Designing a minibinder against a Pseudogymnoascus Ecp2 domain protein

A tyrosine lies on a strand of our target, with nonpolar side chains beside it and arginines nearby. The target is an Ecp2 effector protein domain-containing protein from Pseudogymnoascus, and our binder has 63 residues. Every structure and binding effect you will meet here is computed, not measured.

Here is the target: MVKMAPPRILIALASMIAVASASYPEFTPGKGMPSLEELGLTSEQLFTTPPPALVPRDDQYTLHTRCRSPSEGSEYLASVDDVIACYNYLVALGDYTCRERDLCYIGSAKITGMSRNRHIWTWGVPYVFATVKCWDAALGLQWIFTNCNEGGKVLGYKEVGGGEYLLAATRSTIIFAGPGGDDRPVDLWESS

And the starting binder: VKYDPNDEDLIDAAFWYLTGNEKMARKTYKKLRKKYSREDALLILLHLFGDYELYQYYKERFE

Computed backbone of the complex, before any changes:
């Protein structure tokens, strides 16, 4: 066991040569999301920073949440450590605008957001991205890894941003062919 | 067509699509078909997923 976990700050210590620690899973930002290089962060920092506790804006009677149902199989659960690493990334983004869809891939975790546009949804109205701060997405992810943890694994979703955004955490081992500009997922629904 | 964006059947369908579980995505879509025509259910889900180009493509195709 290596006991070298400088907290959330790497600026640090003029010190000695630190021995390289265990390798950490690679981070991949979602499309259009900043890289760790742009933020001056490393994957190690995401895994070794204790997750800060965000203060929820409690609207518990109007916001949708969900953890994995026992009937839904366990193959889409992600490691809670990987989910927390994505959480630390979203916290670092803070007031940055979190867009749809995939926000963060790291290890087994895939963090995805979806617009919950609460205004009228009718045909002929152009799609409007919900605007949510990544801090709000982080708040949703905090709920998920706090409430949907099954022995160190998580799967779930949480509505955030006053109900304008759905934040989901899932396992990333299966690359879903075709969504997000590819016709294939639509074919799953049409073929019936 | 009007739809309720808080309809839990829509939220669940979107969730299973995002997780990539084909069986559950089909199952939740079939449940939506009790409320919506095939064309409407498809367009609603594409609108919810934010795939505007594909939404427009199928919207034109159905009209």

Changes are always to the binder, and the residues it touches are the target's.

1. We begin in helix 1 with tyrosine 17 to valine. The tyrosine rests against Pro185 and Trp189. The ranking hardly moves, so we keep the starting design. Valine finds no steady partner and the binder shifts, suggesting that this packing is dispensable.

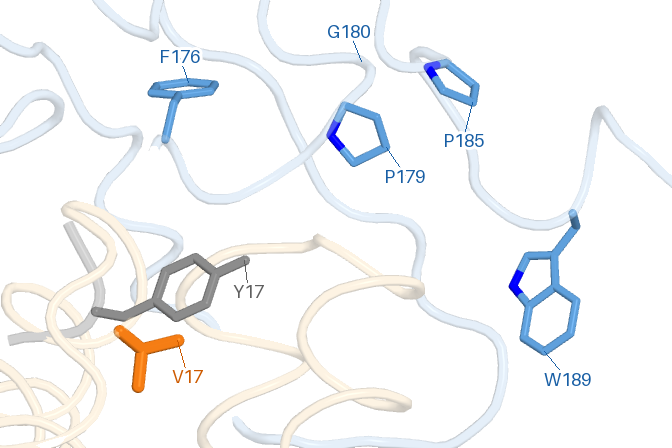
Tyrosine 17 to valine near target Pro185 and Trp189, with the old side chain gray, the new one orange and target residues blue. In every panel, a dashed line is a polar contact in that particular model; the text counts only contacts that most of the models share.

2. In helix 3 we change leucine 48 to alanine, where leucine grazes Met114 and Ser115. The modelled interaction gets stronger, and we carry this forward. Alanine sits lightly against Ser115, Arg116 and Asn117, while binder Leu18 gains Arg101. A smaller side chain may let the helix settle beside this target loop.

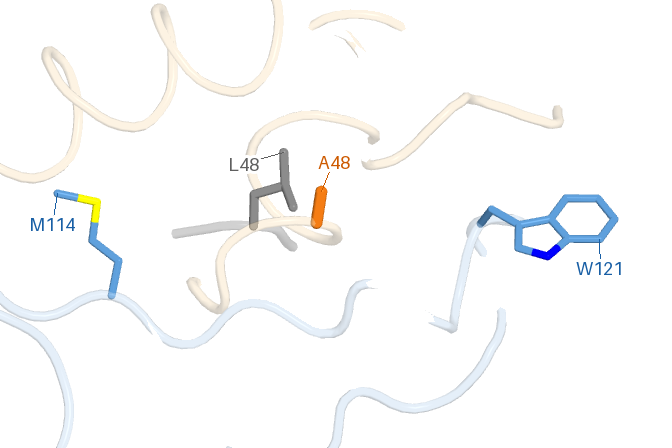
Leucine 48 to alanine, with target Met114 and Trp121.

3. Now we combine arginine 33 to tyrosine, alanine 48 to lysine, phenylalanine 49 to leucine and lysine 59 to proline. The originals brush Ser192, skim the Arg116 loop, pack against Arg116 and contact Trp123, respectively. This ranks far worse, with no reliable placement on the target. Lysine near arginines and proline in helix 4 are both suspects.

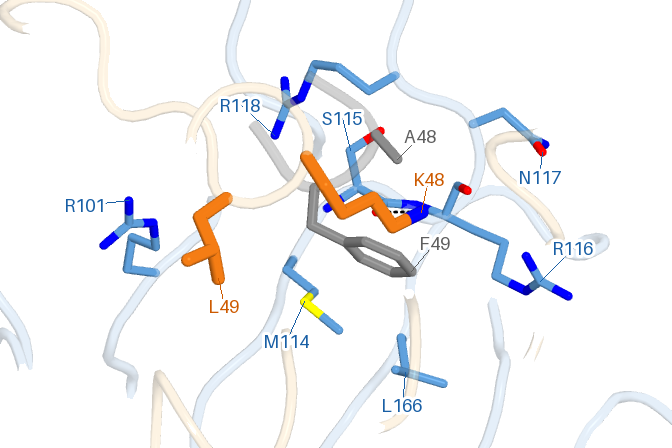
Alanine 48 to lysine and phenylalanine 49 to leucine, with target Met114, Arg116 and Asn117.

4. Next comes tryptophan 16 to methionine, in helix 1. The ring hydrogen-bonds to Glu72 and lies against Tyr76 and Leu155. The modelled interaction weakens. Methionine keeps only packing with Glu72, probably because it offers neither the broad face nor the hydrogen-bond donor.

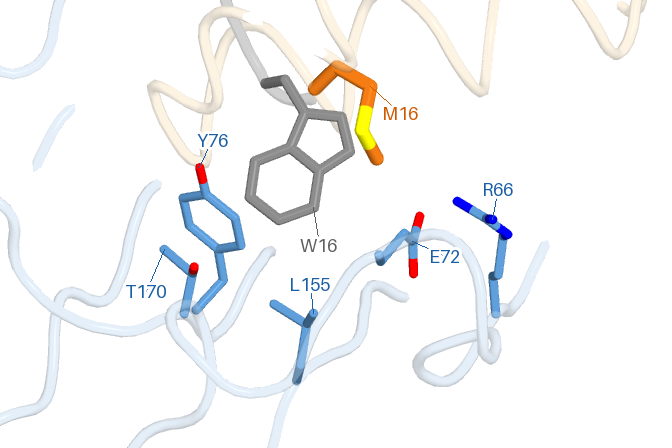
Tryptophan 16 to methionine, with target Glu72, Tyr76 and Leu155.

5. This step joins valine 1 to tyrosine, tyrosine 17 to valine, asparagine 21 to leucine and phenylalanine 49 to glutamine. In order, the originals touch Trp123, Pro185 and Leu188, Tyr76, and Arg116. The variant ranks far worse and cannot be placed confidently. Valine 17 was tolerated earlier, which points toward the other changes or their combination.

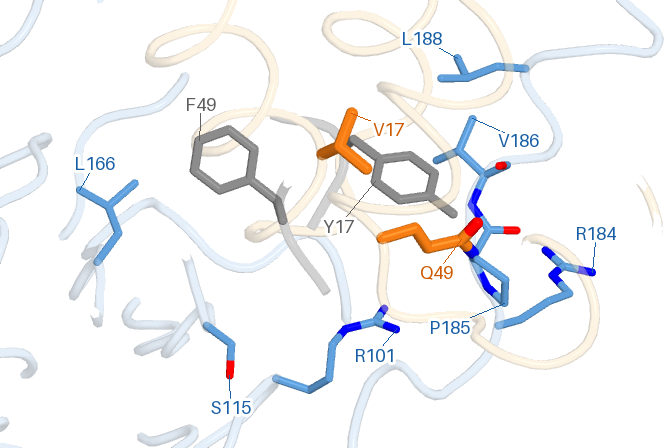
Phenylalanine 49 to glutamine and tyrosine 17 to valine, laid onto the earlier pose, with target Arg101, Ser115 and Pro185.

6. In helix 2 we try methionine 24 to aspartate. Methionine leans on Glu72 and Tyr76. The result ranks worse. Aspartate only skims Glu72 and Gly73, so it likely trades useful packing for an unwelcome charge beside another acid.

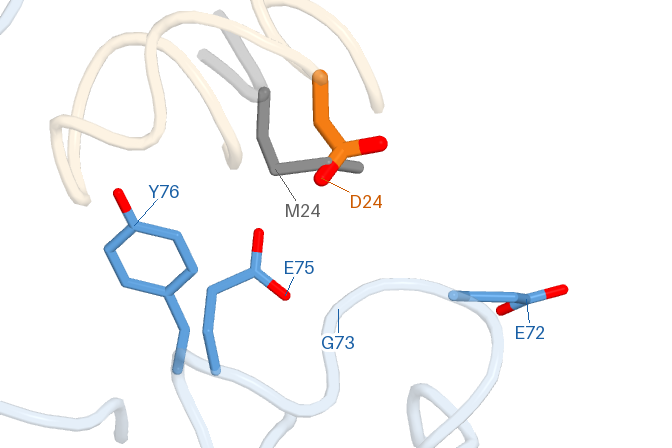
Methionine 24 to aspartate, with target Glu72, Gly73 and Tyr76.

7. Just past helix 1, we change glycine 20 to phenylalanine. Glycine lightly touches Lys110, Thr173 and Val186. We get a weaker modelled interaction. The ring reaches Ile174 and Asp183 through Pro185, but binder Tyr17 loses Pro185 and Leu18 loses Arg101. Perhaps the turn needs glycine's flexibility.

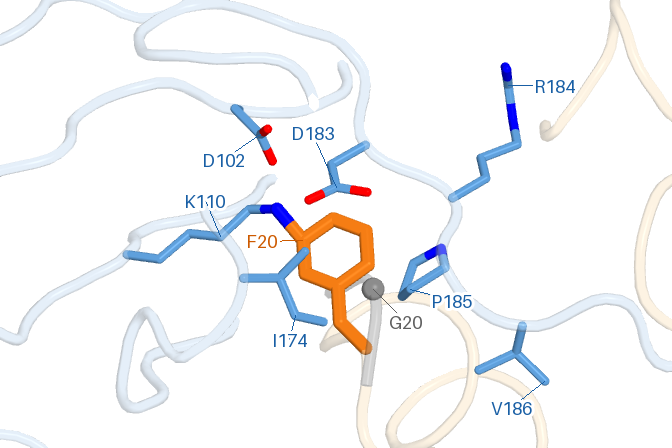
Glycine 20 to phenylalanine, with target Ile174, Asp183, Arg184 and Pro185.

8. Helix 3 receives leucine 45 to tyrosine, at a position that just brushes Leu188. It ranks worse. Tyrosine merely grazes Met114, and binder Trp16 loses its hydrogen bond to Glu72. The larger ring may disturb how the binder's helices fit together.

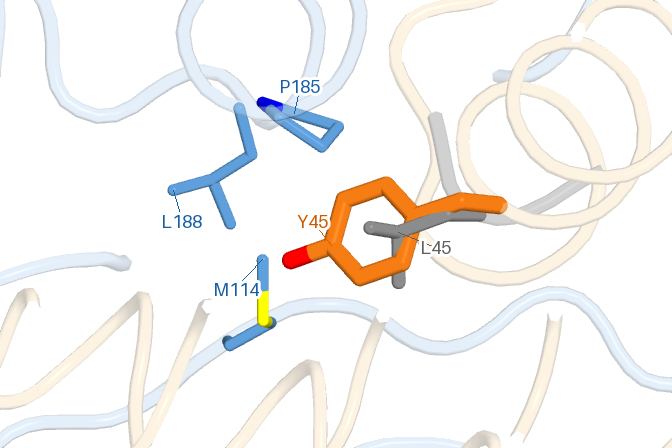
Leucine 45 to tyrosine, with target Met114, Pro185 and Leu188.

9. We combine proline 5 to aspartate, isoleucine 11 to methionine, tyrosine 29 to isoleucine and isoleucine 44 to aspartate. Proline contacts Arg116, Arg118 and Trp121; Ile11 contacts His64, Arg116 and Tyr157; tyrosine meets Leu188 and Ser192; Ile44 grazes Trp123. The modelled interaction gets weaker. Met11 adds Glu159 and Ile29 adds Trp189, but Asp5 gives up Trp121, and binder Trp16 loses Tyr76 as the pose shifts. We cannot single out a cause.

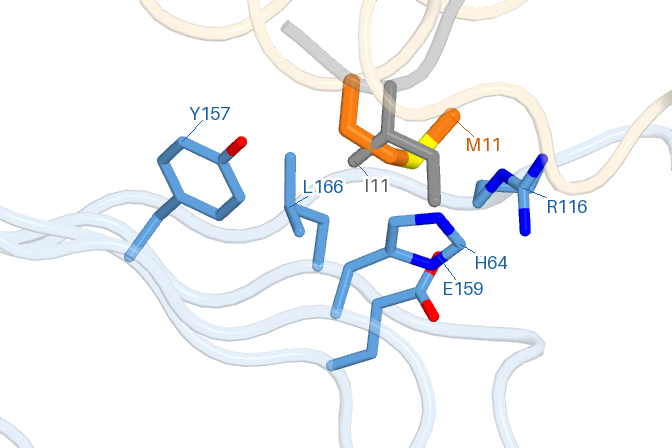
Isoleucine 11 to methionine, with target His64, Arg116, Tyr157 and Glu159.

10. In the binder's opening loop we make tyrosine 3 to phenylalanine. The tyrosine hydrogen-bonds to the backbone of Ile120. This ranks better and becomes the best design so far. Phenylalanine packs against Ile120 instead, and the binder moves: its Tyr17 now hydrogen-bonds to Arg101, and its Leu18 backbone to Lys110. Dropping the hydroxyl may permit a better seating, even though binder Trp16 loses its bond to Glu72.

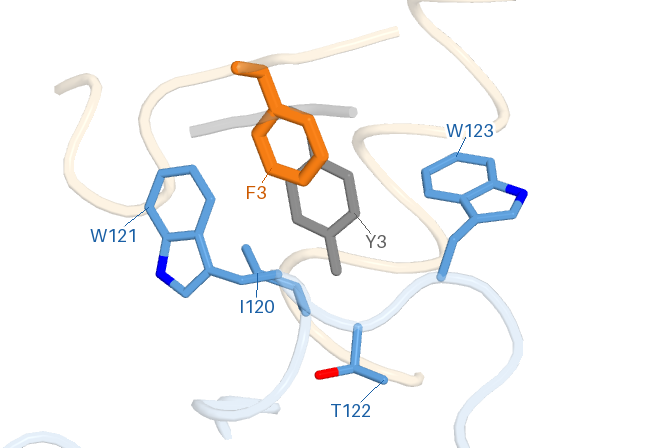
Tyrosine 3 to phenylalanine, with target Ile120, Trp121 and Trp123.

11. In the same loop comes asparagine 6 to aspartate, where asparagine hydrogen-bonds to Arg116. The modelled interaction gets weaker. Aspartate forms salt bridges with Arg116 and Arg118 and bonds to His64, but also approaches the like charge of Glu159. The pose shifts, and binder Gly20 loses its backbone bond to Tyr76. Those costs may outweigh the bridges.

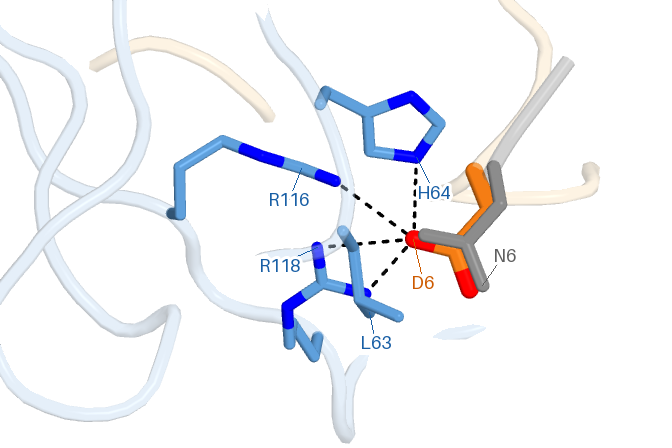
Asparagine 6 to aspartate, with target His64, Arg116 and Arg118.

12. We repeat asparagine 6 to aspartate, now with tyrosine 17 to histidine, tyrosine 29 to phenylalanine and histidine 47 to glutamine. Asn6 bonds to Arg116, Tyr17 touches Arg101 and Met114, Tyr29 has no steady partner, and His47 rests on Trp123. The modelled interaction strengthens, and all four are carried forward. Asp6 makes its bridges without the close approach to Glu159. His17 bonds to and packs against Arg101, Gln47 grazes Ile120, and Phe29 stays clear. Aspartate's value apparently depends on its company, and no single change earns the credit.

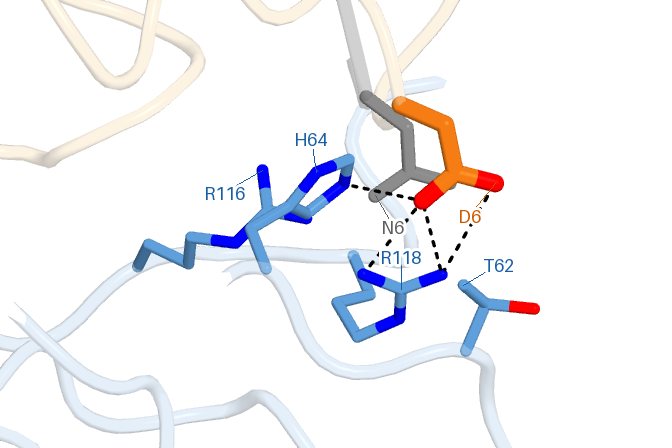
Asparagine 6 to aspartate, with target Thr62, His64, Arg116 and Arg118.

13. Next are lysine 2 to arginine, phenylalanine 3 to leucine, aspartate 6 to asparagine and phenylalanine 15 to leucine. Lys2 brushes Trp121, Phe3 rests on Ile120, and Asp6 bridges Arg116 and Arg118. Phe15, in helix 1, spans Arg68, Leu155, Gly156, Tyr157 and Ala168. The variant ranks far worse. Leu15 retains only Tyr157, Leu3 makes glancing contact, and Asn6 offers hydrogen bonds without salt bridges. Lost aromatic coverage plausibly contributes, though it is not isolated.

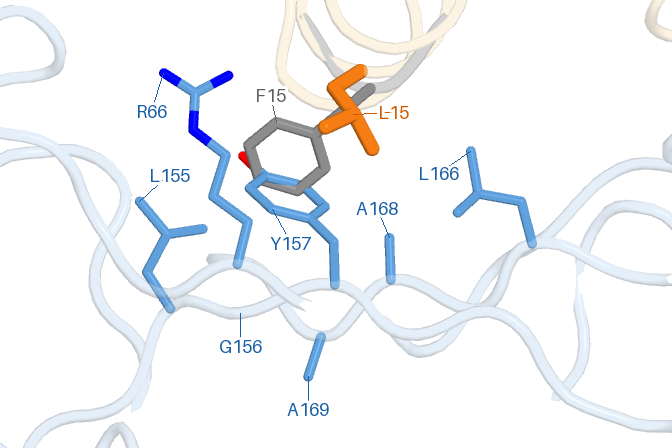
Phenylalanine 15 to leucine, with target Leu155, Gly156, Tyr157 and Ala168.

14. We take phenylalanine 3 to leucine and phenylalanine 15 to leucine again, adding aspartate 6 to glutamate and phenylalanine 49 to alanine. Besides the contacts just described, Phe49 covers Met114 and Arg116. The ranking is far worse, and no dependable pose emerges. Removing these rings together may leave too little nonpolar surface to seat the binder.

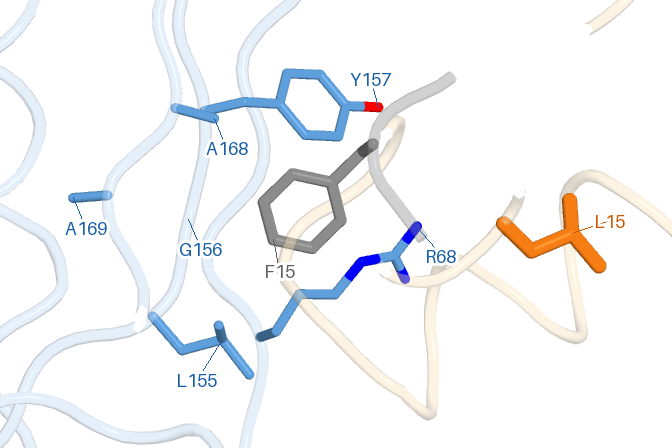
Phenylalanine 15 to leucine, laid onto the earlier pose, with target Arg68, Leu155 and Tyr157.

15. After helix 3 we try glycine 50 to alanine, where glycine skims Tyr127. The modelled interaction is essentially unchanged, and we keep glycine. Alanine brushes Tyr127 and Val128, so there seems to be room for a methyl group but little reward.

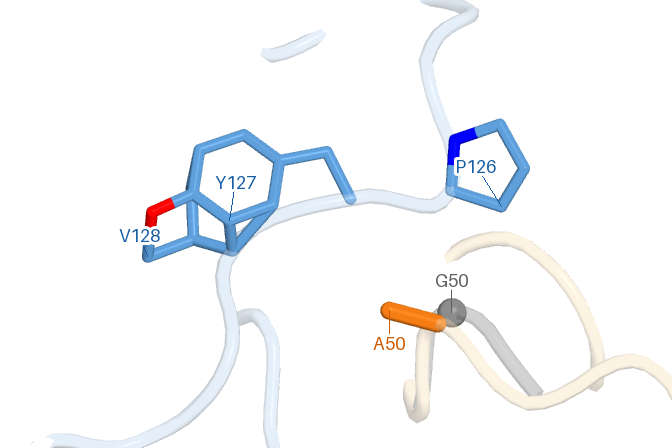
Glycine 50 to alanine, with target Pro126, Tyr127 and Val128.

16. In helix 1 we change leucine 18 to methionine. Leucine packs against Arg101 and Met114, and its backbone bonds to Lys110. The two designs rank about level, so leucine stays. Methionine preserves the bond and the Met114 contact, exchanging Arg101 for Thr112, Gly113 and Leu166, apparently an even trade.

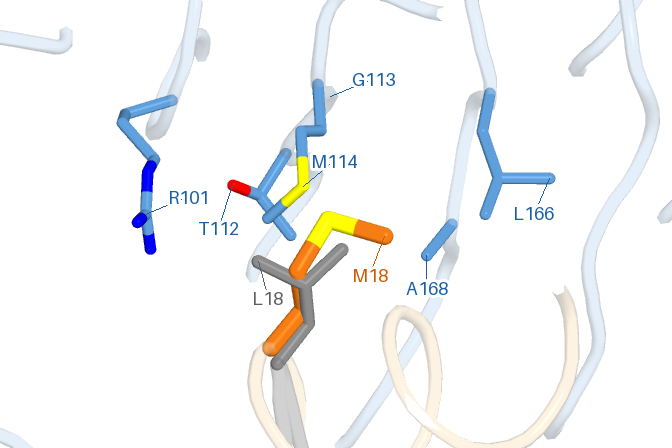
Leucine 18 to methionine, with target Arg101, Thr112, Met114 and Leu166.

17. Next door we make histidine 17 to tryptophan, replacing a partner of Arg101. The modelled interaction gets far weaker. Tryptophan turns to Pro185, Val186 and Leu188, and the shifted binder loses backbone bonds to Lys110 and Tyr76. Tyrosine could reach Arg101, so this still larger ring may be pulling helix 1 out of place.

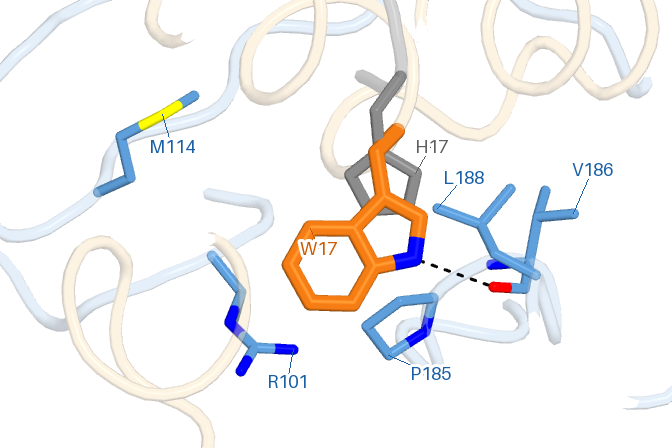
Histidine 17 to tryptophan, with target Arg101, Pro185, Val186 and Leu188.

The best design overall comes from step 12. It carries Phe3, Asp6, His17, Phe29, Gln47 and Ala48, and ranks far better than the start, with a confidently predicted interface.

Its sequence is: VKFDPDDEDLIDAAFWHLTGNEKMARKTFKKLRKKYSREDALLILLQAFGDYELYQYYKERFE

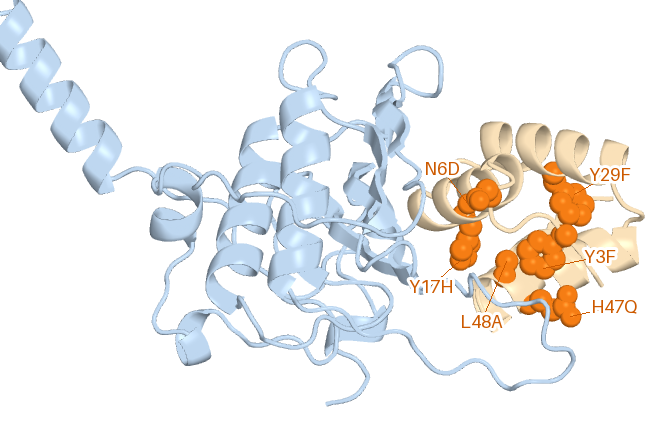
The final complex, with the target pale blue, the binder pale orange and side chains that differ from the start as orange spheres.

So what does this target want? The predictions favor helix 1 lying across its strands, with binder Ile11 and Phe15 against target Tyr157, tryptophan at 16 beside Glu72 and Leu155, and leucine or methionine at 18 on Met114. They favor phenylalanine at 3 against Ile120, methionine at 24 by Glu72, glycine at 20 and a small residue at 48. Phe49 on Met114 and Arg116 looks worth keeping, although it and Phe15 were only ever replaced alongside other changes.

Around that core, binder acids meet target arginines: Glu8 with Arg66, Asp12 with Arg68, and Asp51 and Glu53 with Arg101, which His17 also engages. Asp6 pairs with Arg116 and Arg118, but it is favored only in combination. The predictions argue against an acid at 24, against bulky rings at 20 and 45, and against tryptophan at 17, where new contacts near Pro185 come at the expense of established ones.